User: What surface does my minibinder cover on its target, ribosomal-protein-alanine N-acetyltransferase from Chitinophaga?

Target: MLTLNFDPYPVLTTERLVLRKLRESDADEVFYLRSNRELMQYIPRPLQKNREDAKTLIQSNLELIQRNEAINWAITVKEEDKLIGMIGLFNVEAENLRCEVGYLLHHNWHGKGIMAEALAAVLDYGFRVLKLHSVAALIDPANIASARLLEKNNFTKDAYFKENLFYEGRFMDTIIYSLLTPFR

Starting binder: GITVYQFRLIKGDRQYRVTIVRDGDDGDEDAIFRVKVVSADGVDVEAIFELLDNVADRVGMSPEALERLKEALREAAADANPTTITVIVRN

This is the structural model for those sequences.
Amino acid sequence: MLTLNFDPYPVLTTERLVLRKLRESDADEVFYLRSNRELMQYIPRPLQKNREDAKTLIQSNLELIQRNEAINWAITVKEEDKLIGMIGLFNVEAENLRCEVGYLLHHNWHGKGIMAEALAAVLDYGFRVLKLHSVAALIDPANIASARLLEKNNFTKDAYFKENLFYEGRFMDTIIYSLLTPFR
Amino acid sequence: GITVYQFRLIKGDRQYRVTIVRDGDDGDEDAIFRVKVVSADGVDVEAIFELLDNVADRVGMSPEALERLKEALREAAADANPTTITVIVRN
Repeated sequence: MLTLNFDPYPVLTTERLVLRKLRESDADEVFYLRSNRELMQYIPRPLQKNREDAKTLIQSNLELIQRNEAINWAITVKEEDKLIGMIGLFNVEAENLRCEVGYLLHHNWHGKGIMAEALAAVLDYGFRVLKLHSVAALIDPANIASARLLEKNNFTKDAYFKENLFYEGRFMDTIIYSLLTPFR
Repeated sequence: GITVYQFRLIKGDRQYRVTIVRDGDDGDEDAIFRVKVVSADGVDVEAIFELLDNVADRVGMSPEALERLKEALREAAADANPTTITVIVRN
């Protein structure tokens, strides 16, 4: 049985990035990401309508962290405290030592290896510190960029589910990518 | 025989898992359906009716059984904010 503890908050640092706790002052940046049609096109969630939606999302994530149920990081570059993306571990299956990973990055930072760098840090934390056995990513088959990112980080395509997701009146397919712990 | 159908549904900010188990062959007028709906944030049964309308024929559920299923789901949710509902209906 997996037992999670996020106190003190696990700030992760990489060559270029600081993955830090979300704050209410991130609301403008979160709103931009979550209201952007192109960035959200493969995330089956409604576009945010206003800044208050972003504040609600931030607060909801902080409450999940406090309860040790999920964790989401603000992605920032070193020496710039501005949120440019988000990455999180959620939908924890405690009995299976498994969870999901999801992420979102401002388009100005695409193509620079930023999300790969953030993902590697989160996976190391998840496997080494949280003792996860595996991590999954559930993606839309059309999300080629995410598939490439996952494969580059050694995820394997474990399943293709036809029409298993119902969202906004239509059925959609899901690809499940998985990564097993390197620690045995 | 027993056939299991599993769906994910996302409506607003809530995610649902809907499992439909048919005990009986496809087209069996005596088939029994067990329907389980799970949402960590609580089940709003109206949110899943569009899904049910779209899958009833696929799972072999008669129009009459579908309407009974909807009514049973409404009743199961009437006095609580359940995170899990299970309902059984006969075809």

Expert: It covers a largely hydrophobic patch along an exposed strand edge. The binder's first strand pairs with the backbone of target N164 and F166, while its helix lies over target F166 and F171. All structures and changes in binding here come from computation, not experiment.

User: Taking that binder as the baseline, what does R to L at position 8, in the first strand, do?

Expert: It is predicted to be harmless, with no gain, so the baseline stays. Leucine keeps the backbone hydrogen bonds to target N164 and F166 and still rests against L165. It loses arginine's contact with target L138, which seems dispensable.

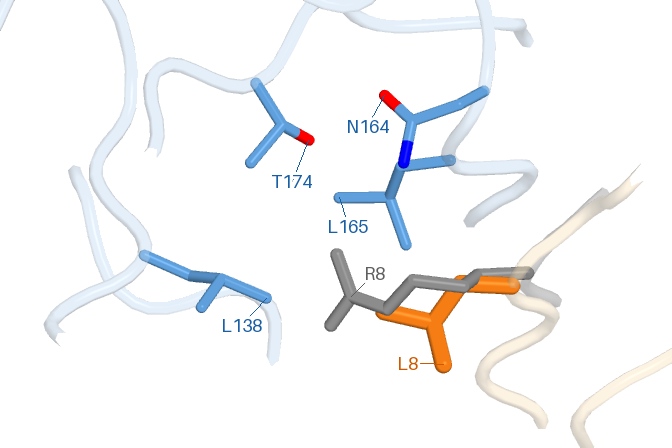
R to L at position 8, with the old side chain gray, the new one orange, and target L138, N164, L165 and T174 blue. Here and below, any dashes link polar atoms that lie close in one sampled model; the discussion ignores those that don't recur across predictions.

User: What about two loop mutations, D to F at position 41 and T to K at position 83?

Expert: Together they are predicted to improve binding, and this candidate becomes the baseline. Neither position holds a steady contact with the target before or after, so the gain is unexplained and cannot be assigned to either mutation.

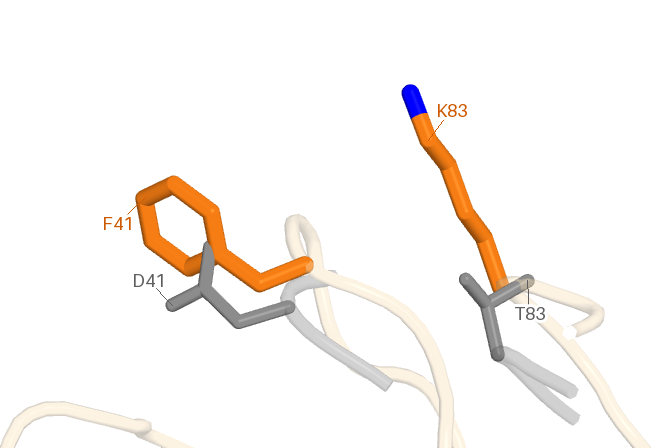
D to F at position 41 and T to K at position 83, with no target residue near enough to draw.

User: And I to W at position 10, in the first strand?

Expert: This candidate underperforms in silico. Isoleucine nestles among target P44, R45, L165 and Y167, its backbone bonded to F166. Tryptophan loses L165 and that bond, suggesting that its bulk disturbs the strand pairing. A new hydrogen bond from binder Q15 to target N91 does not compensate.

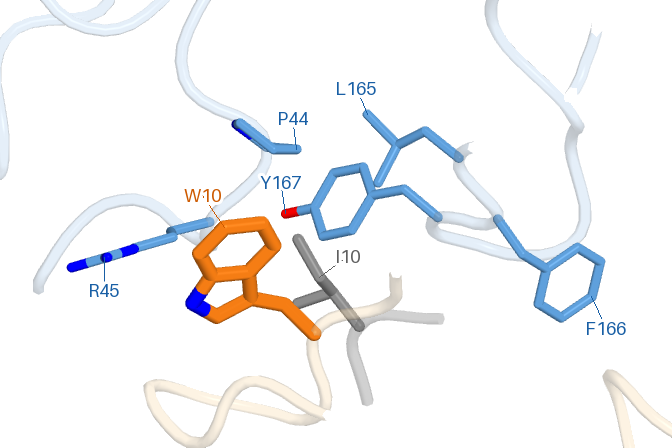
I to W at position 10, beside target P44, R45, L165, F166 and Y167.

User: How about I to A at position 10 with E to S at position 50, in the helix?

Expert: The pair is predicted to impair binding, and the binder cannot be placed reliably. Smaller side chains may give up both the hydrophobic contacts of binder I10 and the packing of E50 against target F166, but their effects cannot be separated.

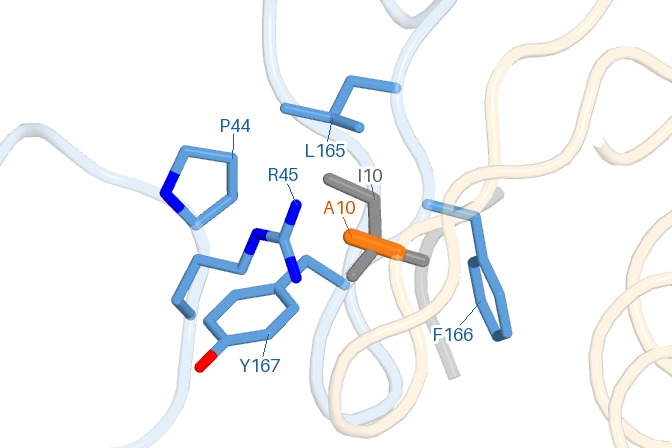
I to A at position 10, with target P44, R45, L165, F166 and Y167.

User: How does R to H at position 8 fare?

Expert: It is predicted to be harmful. Histidine keeps the backbone bonds and target L165 but loses L138, while binder R17 gains a salt bridge to target E100. Leucine loses L138 without penalty, so the contacts do not explain the decline.

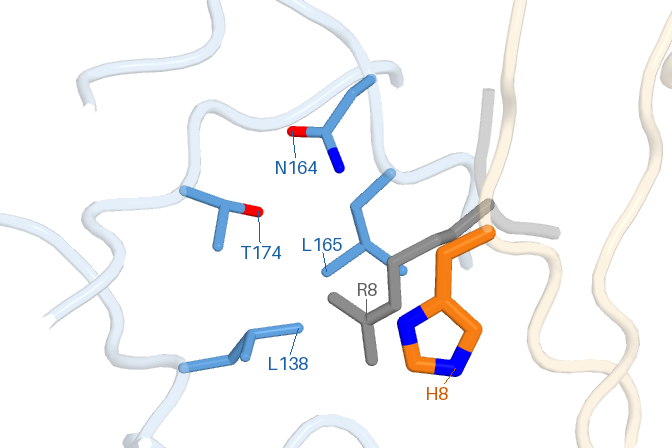
R to H at position 8, beside target L138, N164, L165 and T174.

User: What happens with F to R at position 7, in the first strand, plus E to R at position 50?

Expert: They are predicted to be very harmful, leaving no trustworthy bound arrangement. In the baseline, binder F7 lies against target N164 and F171, and binder E50 against target F166. Two positive charges plausibly suit this aromatic patch poorly, though either could be responsible.

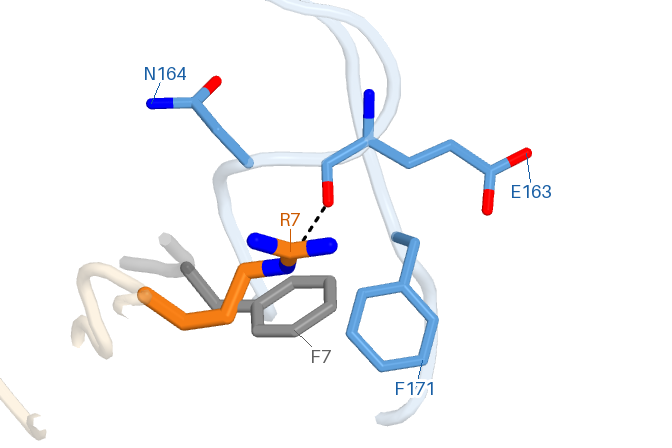
F to R at position 7, near target E163, N164 and F171.

User: And I to K at position 10 with Q to E at position 15, in the second strand?

Expert: The combination underperforms in silico, so the baseline stays. Lysine retains the backbone bond to target F166 but loses Y167 and brings a positive charge close to target R45, a likely source of repulsion. Glutamate, like the glutamine it replaces, only grazes target R45 and N91 in this candidate.

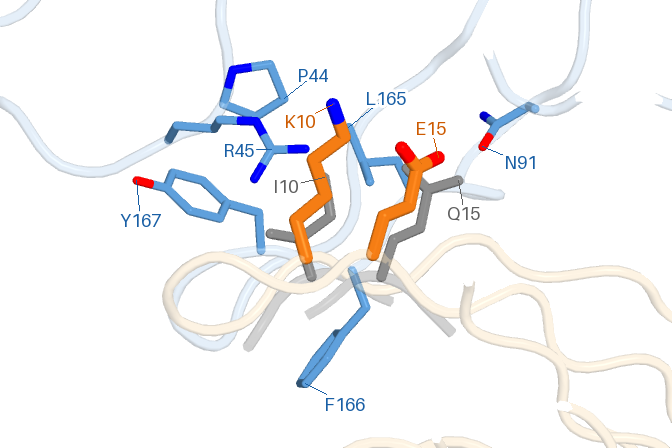
I to K at position 10 and Q to E at position 15, with target P44, R45, N91, L165, F166 and Y167.

User: What does I to L at position 85, in the fourth strand, do?

Expert: Predicted binding is essentially unchanged, and the mutation is not kept. Neither of these similar side chains makes lasting contact with the target.

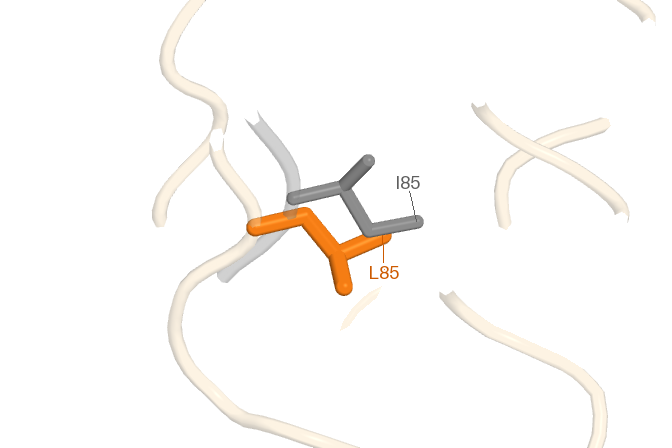
I to L at position 85, with no target residue close enough to show.

User: And R to H at position 58, in the helix?

Expert: This mutation is predicted to impair binding. Arginine forms a salt bridge with target E163. Histidine, shorter and mostly uncharged, has no stable hold on the target, which probably accounts for the loss.

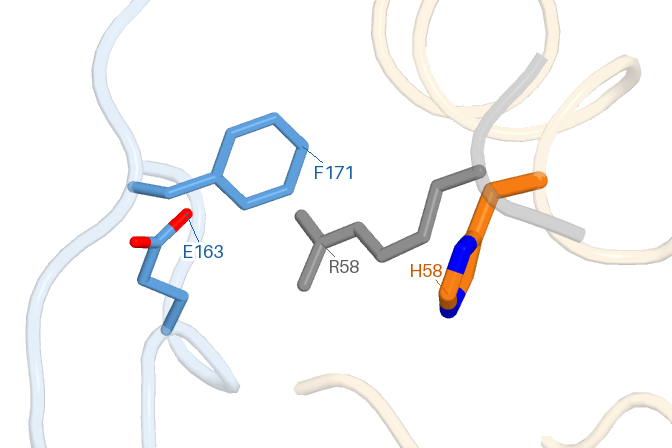
R to H at position 58, near target E163 and F171.

User: How about Q to S at position 15?

Expert: It is predicted to be harmless but no better, so the baseline stands. Glutamine merely brushes target R45 and N91, and serine only R45, so there is apparently little to lose.

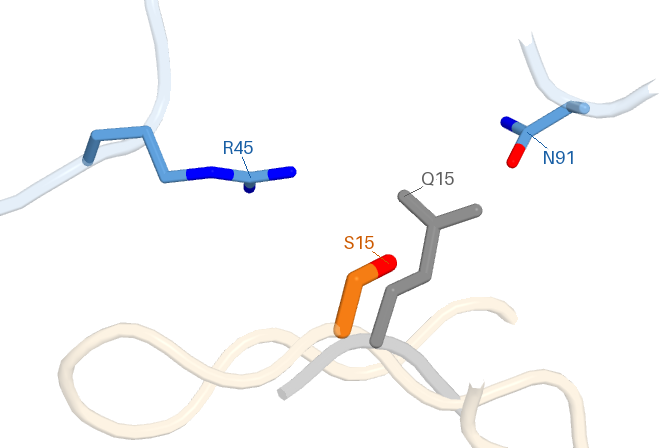
Q to S at position 15, with target R45 and N91.

User: What comes of L to K at position 51, in the helix?

Expert: The candidate underperforms in silico, and its placement on the target is uncertain. Leucine sits against the rings of target F166 and F171, where burying a charged lysine would probably be costly.

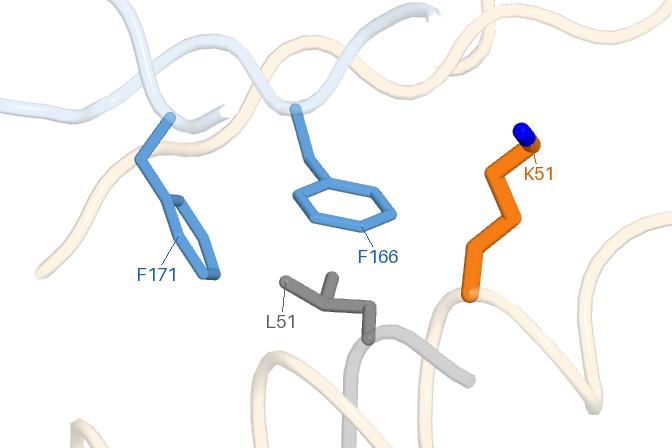
L to K at position 51, beside target F166 and F171.

User: And R to F at position 8?

Expert: Phenylalanine is predicted to be harmful, and no dependable complex emerges. Arginine lies along target L138 and L165 within the paired strand. Since histidine also fares poorly while leucine is tolerated, this spot may accommodate flexible chains better than rigid rings.

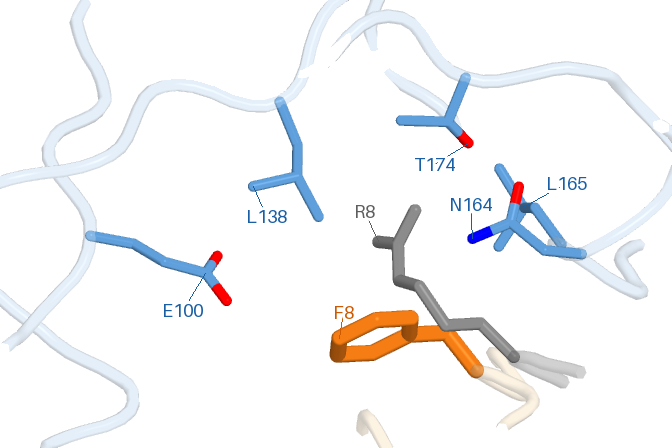
R to F at position 8, with target E100, L138, N164, L165 and T174.

User: What about Q to E at position 15 by itself?

Expert: It is predicted to improve binding greatly and gives the new baseline. Where glutamine only skims target R45, glutamate forms a salt bridge with it. Binder R17 also gains a salt bridge to target E100, and binder R58 a hydrogen bond to the backbone of target E163, although binder F7 leaves target F171. This points to lysine at position 10 as the liability in the earlier pair.

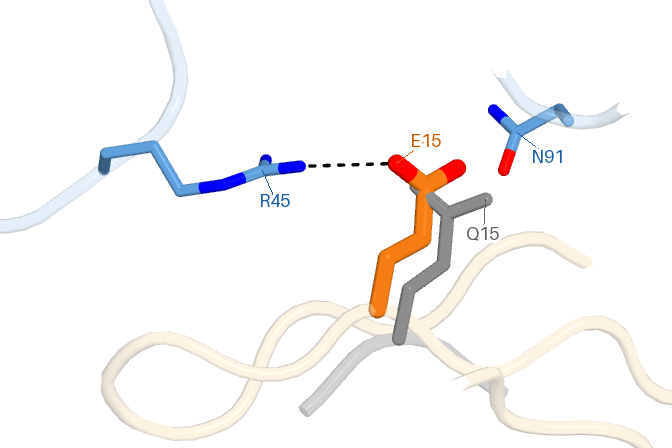
Q to E at position 15, with target R45 and N91.

User: How does R to S at position 17, in the second strand, fare?

Expert: It underperforms by a wide margin in silico. Serine loses the salt bridge to target E100, suggesting that this charge pair matters considerably. Binder R58 also loses its bond to the target backbone, while binder F7 returns to target F171.

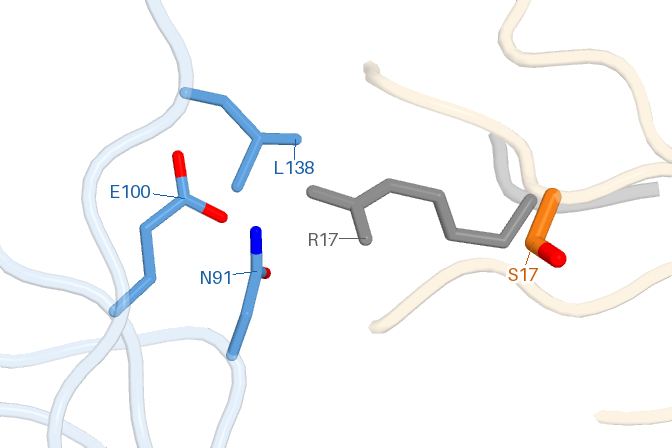
R to S at position 17, near target N91, E100 and L138.

User: And Q to W at position 6, in the first strand?

Expert: This candidate outperforms the baseline in silico and replaces it. Glutamine hardly reaches target N164, whereas tryptophan settles against target L138, F161 and I176 and adds a backbone hydrogen bond to N164. Covering that hydrophobic patch seems to outweigh losing the salt bridge between binder R58 and target E163.

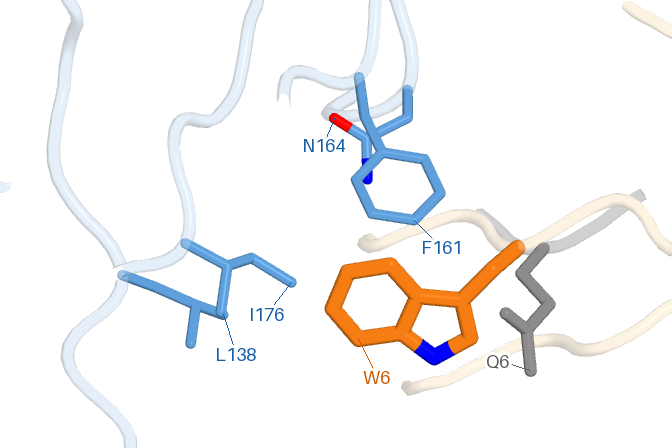
Q to W at position 6, with target L138, F161, N164 and I176.

User: What does V to R at position 38, in the third strand, do?

Expert: It is predicted to be neutral and is not kept. Valine has no persistent target contact, while arginine reaches target N91 with a hydrogen bond. Such a bond may add little because it competes with water.

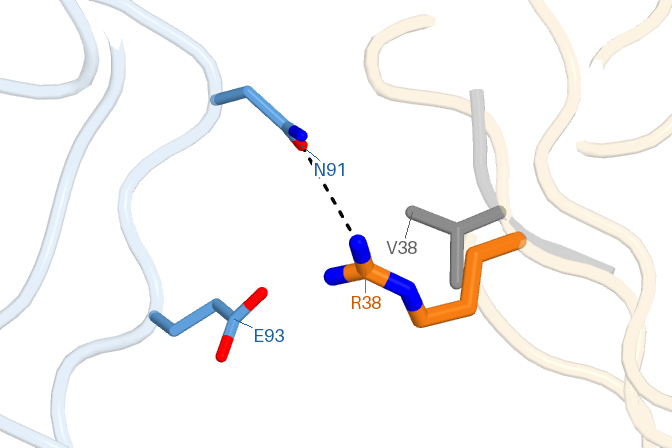
V to R at position 38, near target N91 and E93.

User: How about E to R at position 15?

Expert: The charge reversal is predicted to impair binding. The salt bridge with target R45 gives way to two neighboring positive charges, which a new contact with target F90 apparently cannot offset. Binder R17 also switches from target E100 to E93, binder I10 loses target R45, and binder W6 trades its hydrogen bond with target N164 for simple packing.

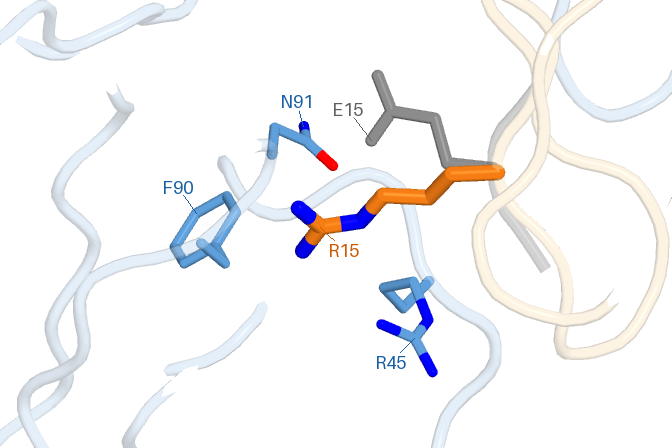
E to R at position 15, with target R45, F90 and N91.

User: And F to Y at position 7 with K to Q at position 83?

Expert: Together they are predicted to be harmless, without benefit, so the baseline stays. Tyrosine rests on target N164 as phenylalanine does. Glutamine swaps lysine's salt bridge with target E69 for a hydrogen bond but removes a positive charge near target R67, effects that may cancel. Binder R58 regains its salt bridge to target E163 and loses its bond to that residue's backbone.

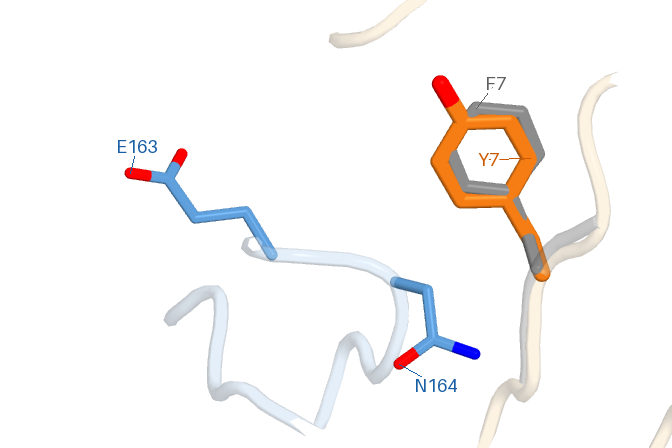
F to Y at position 7, near target E163 and N164.

User: Which candidate is best overall?

Expert: It carries Q to W at position 6, Q to E at position 15, D to F at position 41 and T to K at position 83. It far outperforms the starting binder in silico, and its interface is modelled with confidence. In that complex, binder F41 lies against target S60 and L64.

Best binder: GITVYWFRLIKGDREYRVTIVRDGDDGDEDAIFRVKVVSAFGVDVEAIFELLDNVADRVGMSPEALERLKEALREAAADANPKTITVIVRN

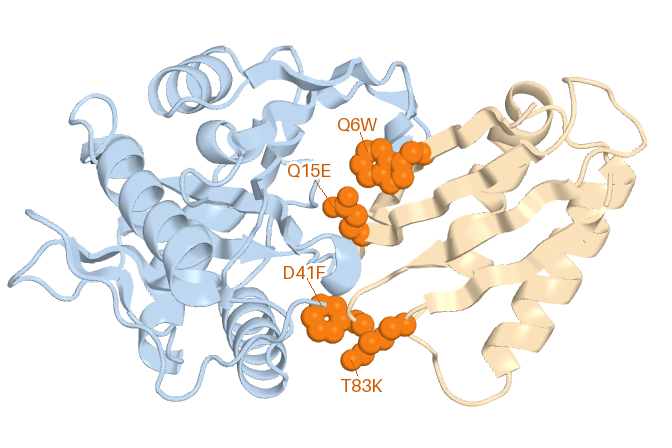
The whole complex, with the target pale blue, the binder pale orange, and side chains that differ from the start as orange spheres.

User: So what does this target want from a binder?

Expert: The predictions favor a strand paired with target N164 and F166, carrying a large aromatic at position 6, a chain such as arginine or leucine at 8, and a medium-sized hydrophobic residue at 10. In the helix, they favor leucine at 51 over target F166 and F171, and arginine at 58 within reach of target E163. The second strand does best with complementary charges: glutamate at 15 for target R45 and arginine at 17 for target E100. They disfavor rings at binder position 8, tryptophan at 10, positive charge at 10, 15 or 51, and shorter, uncharged replacements for the arginines at 17 and 58.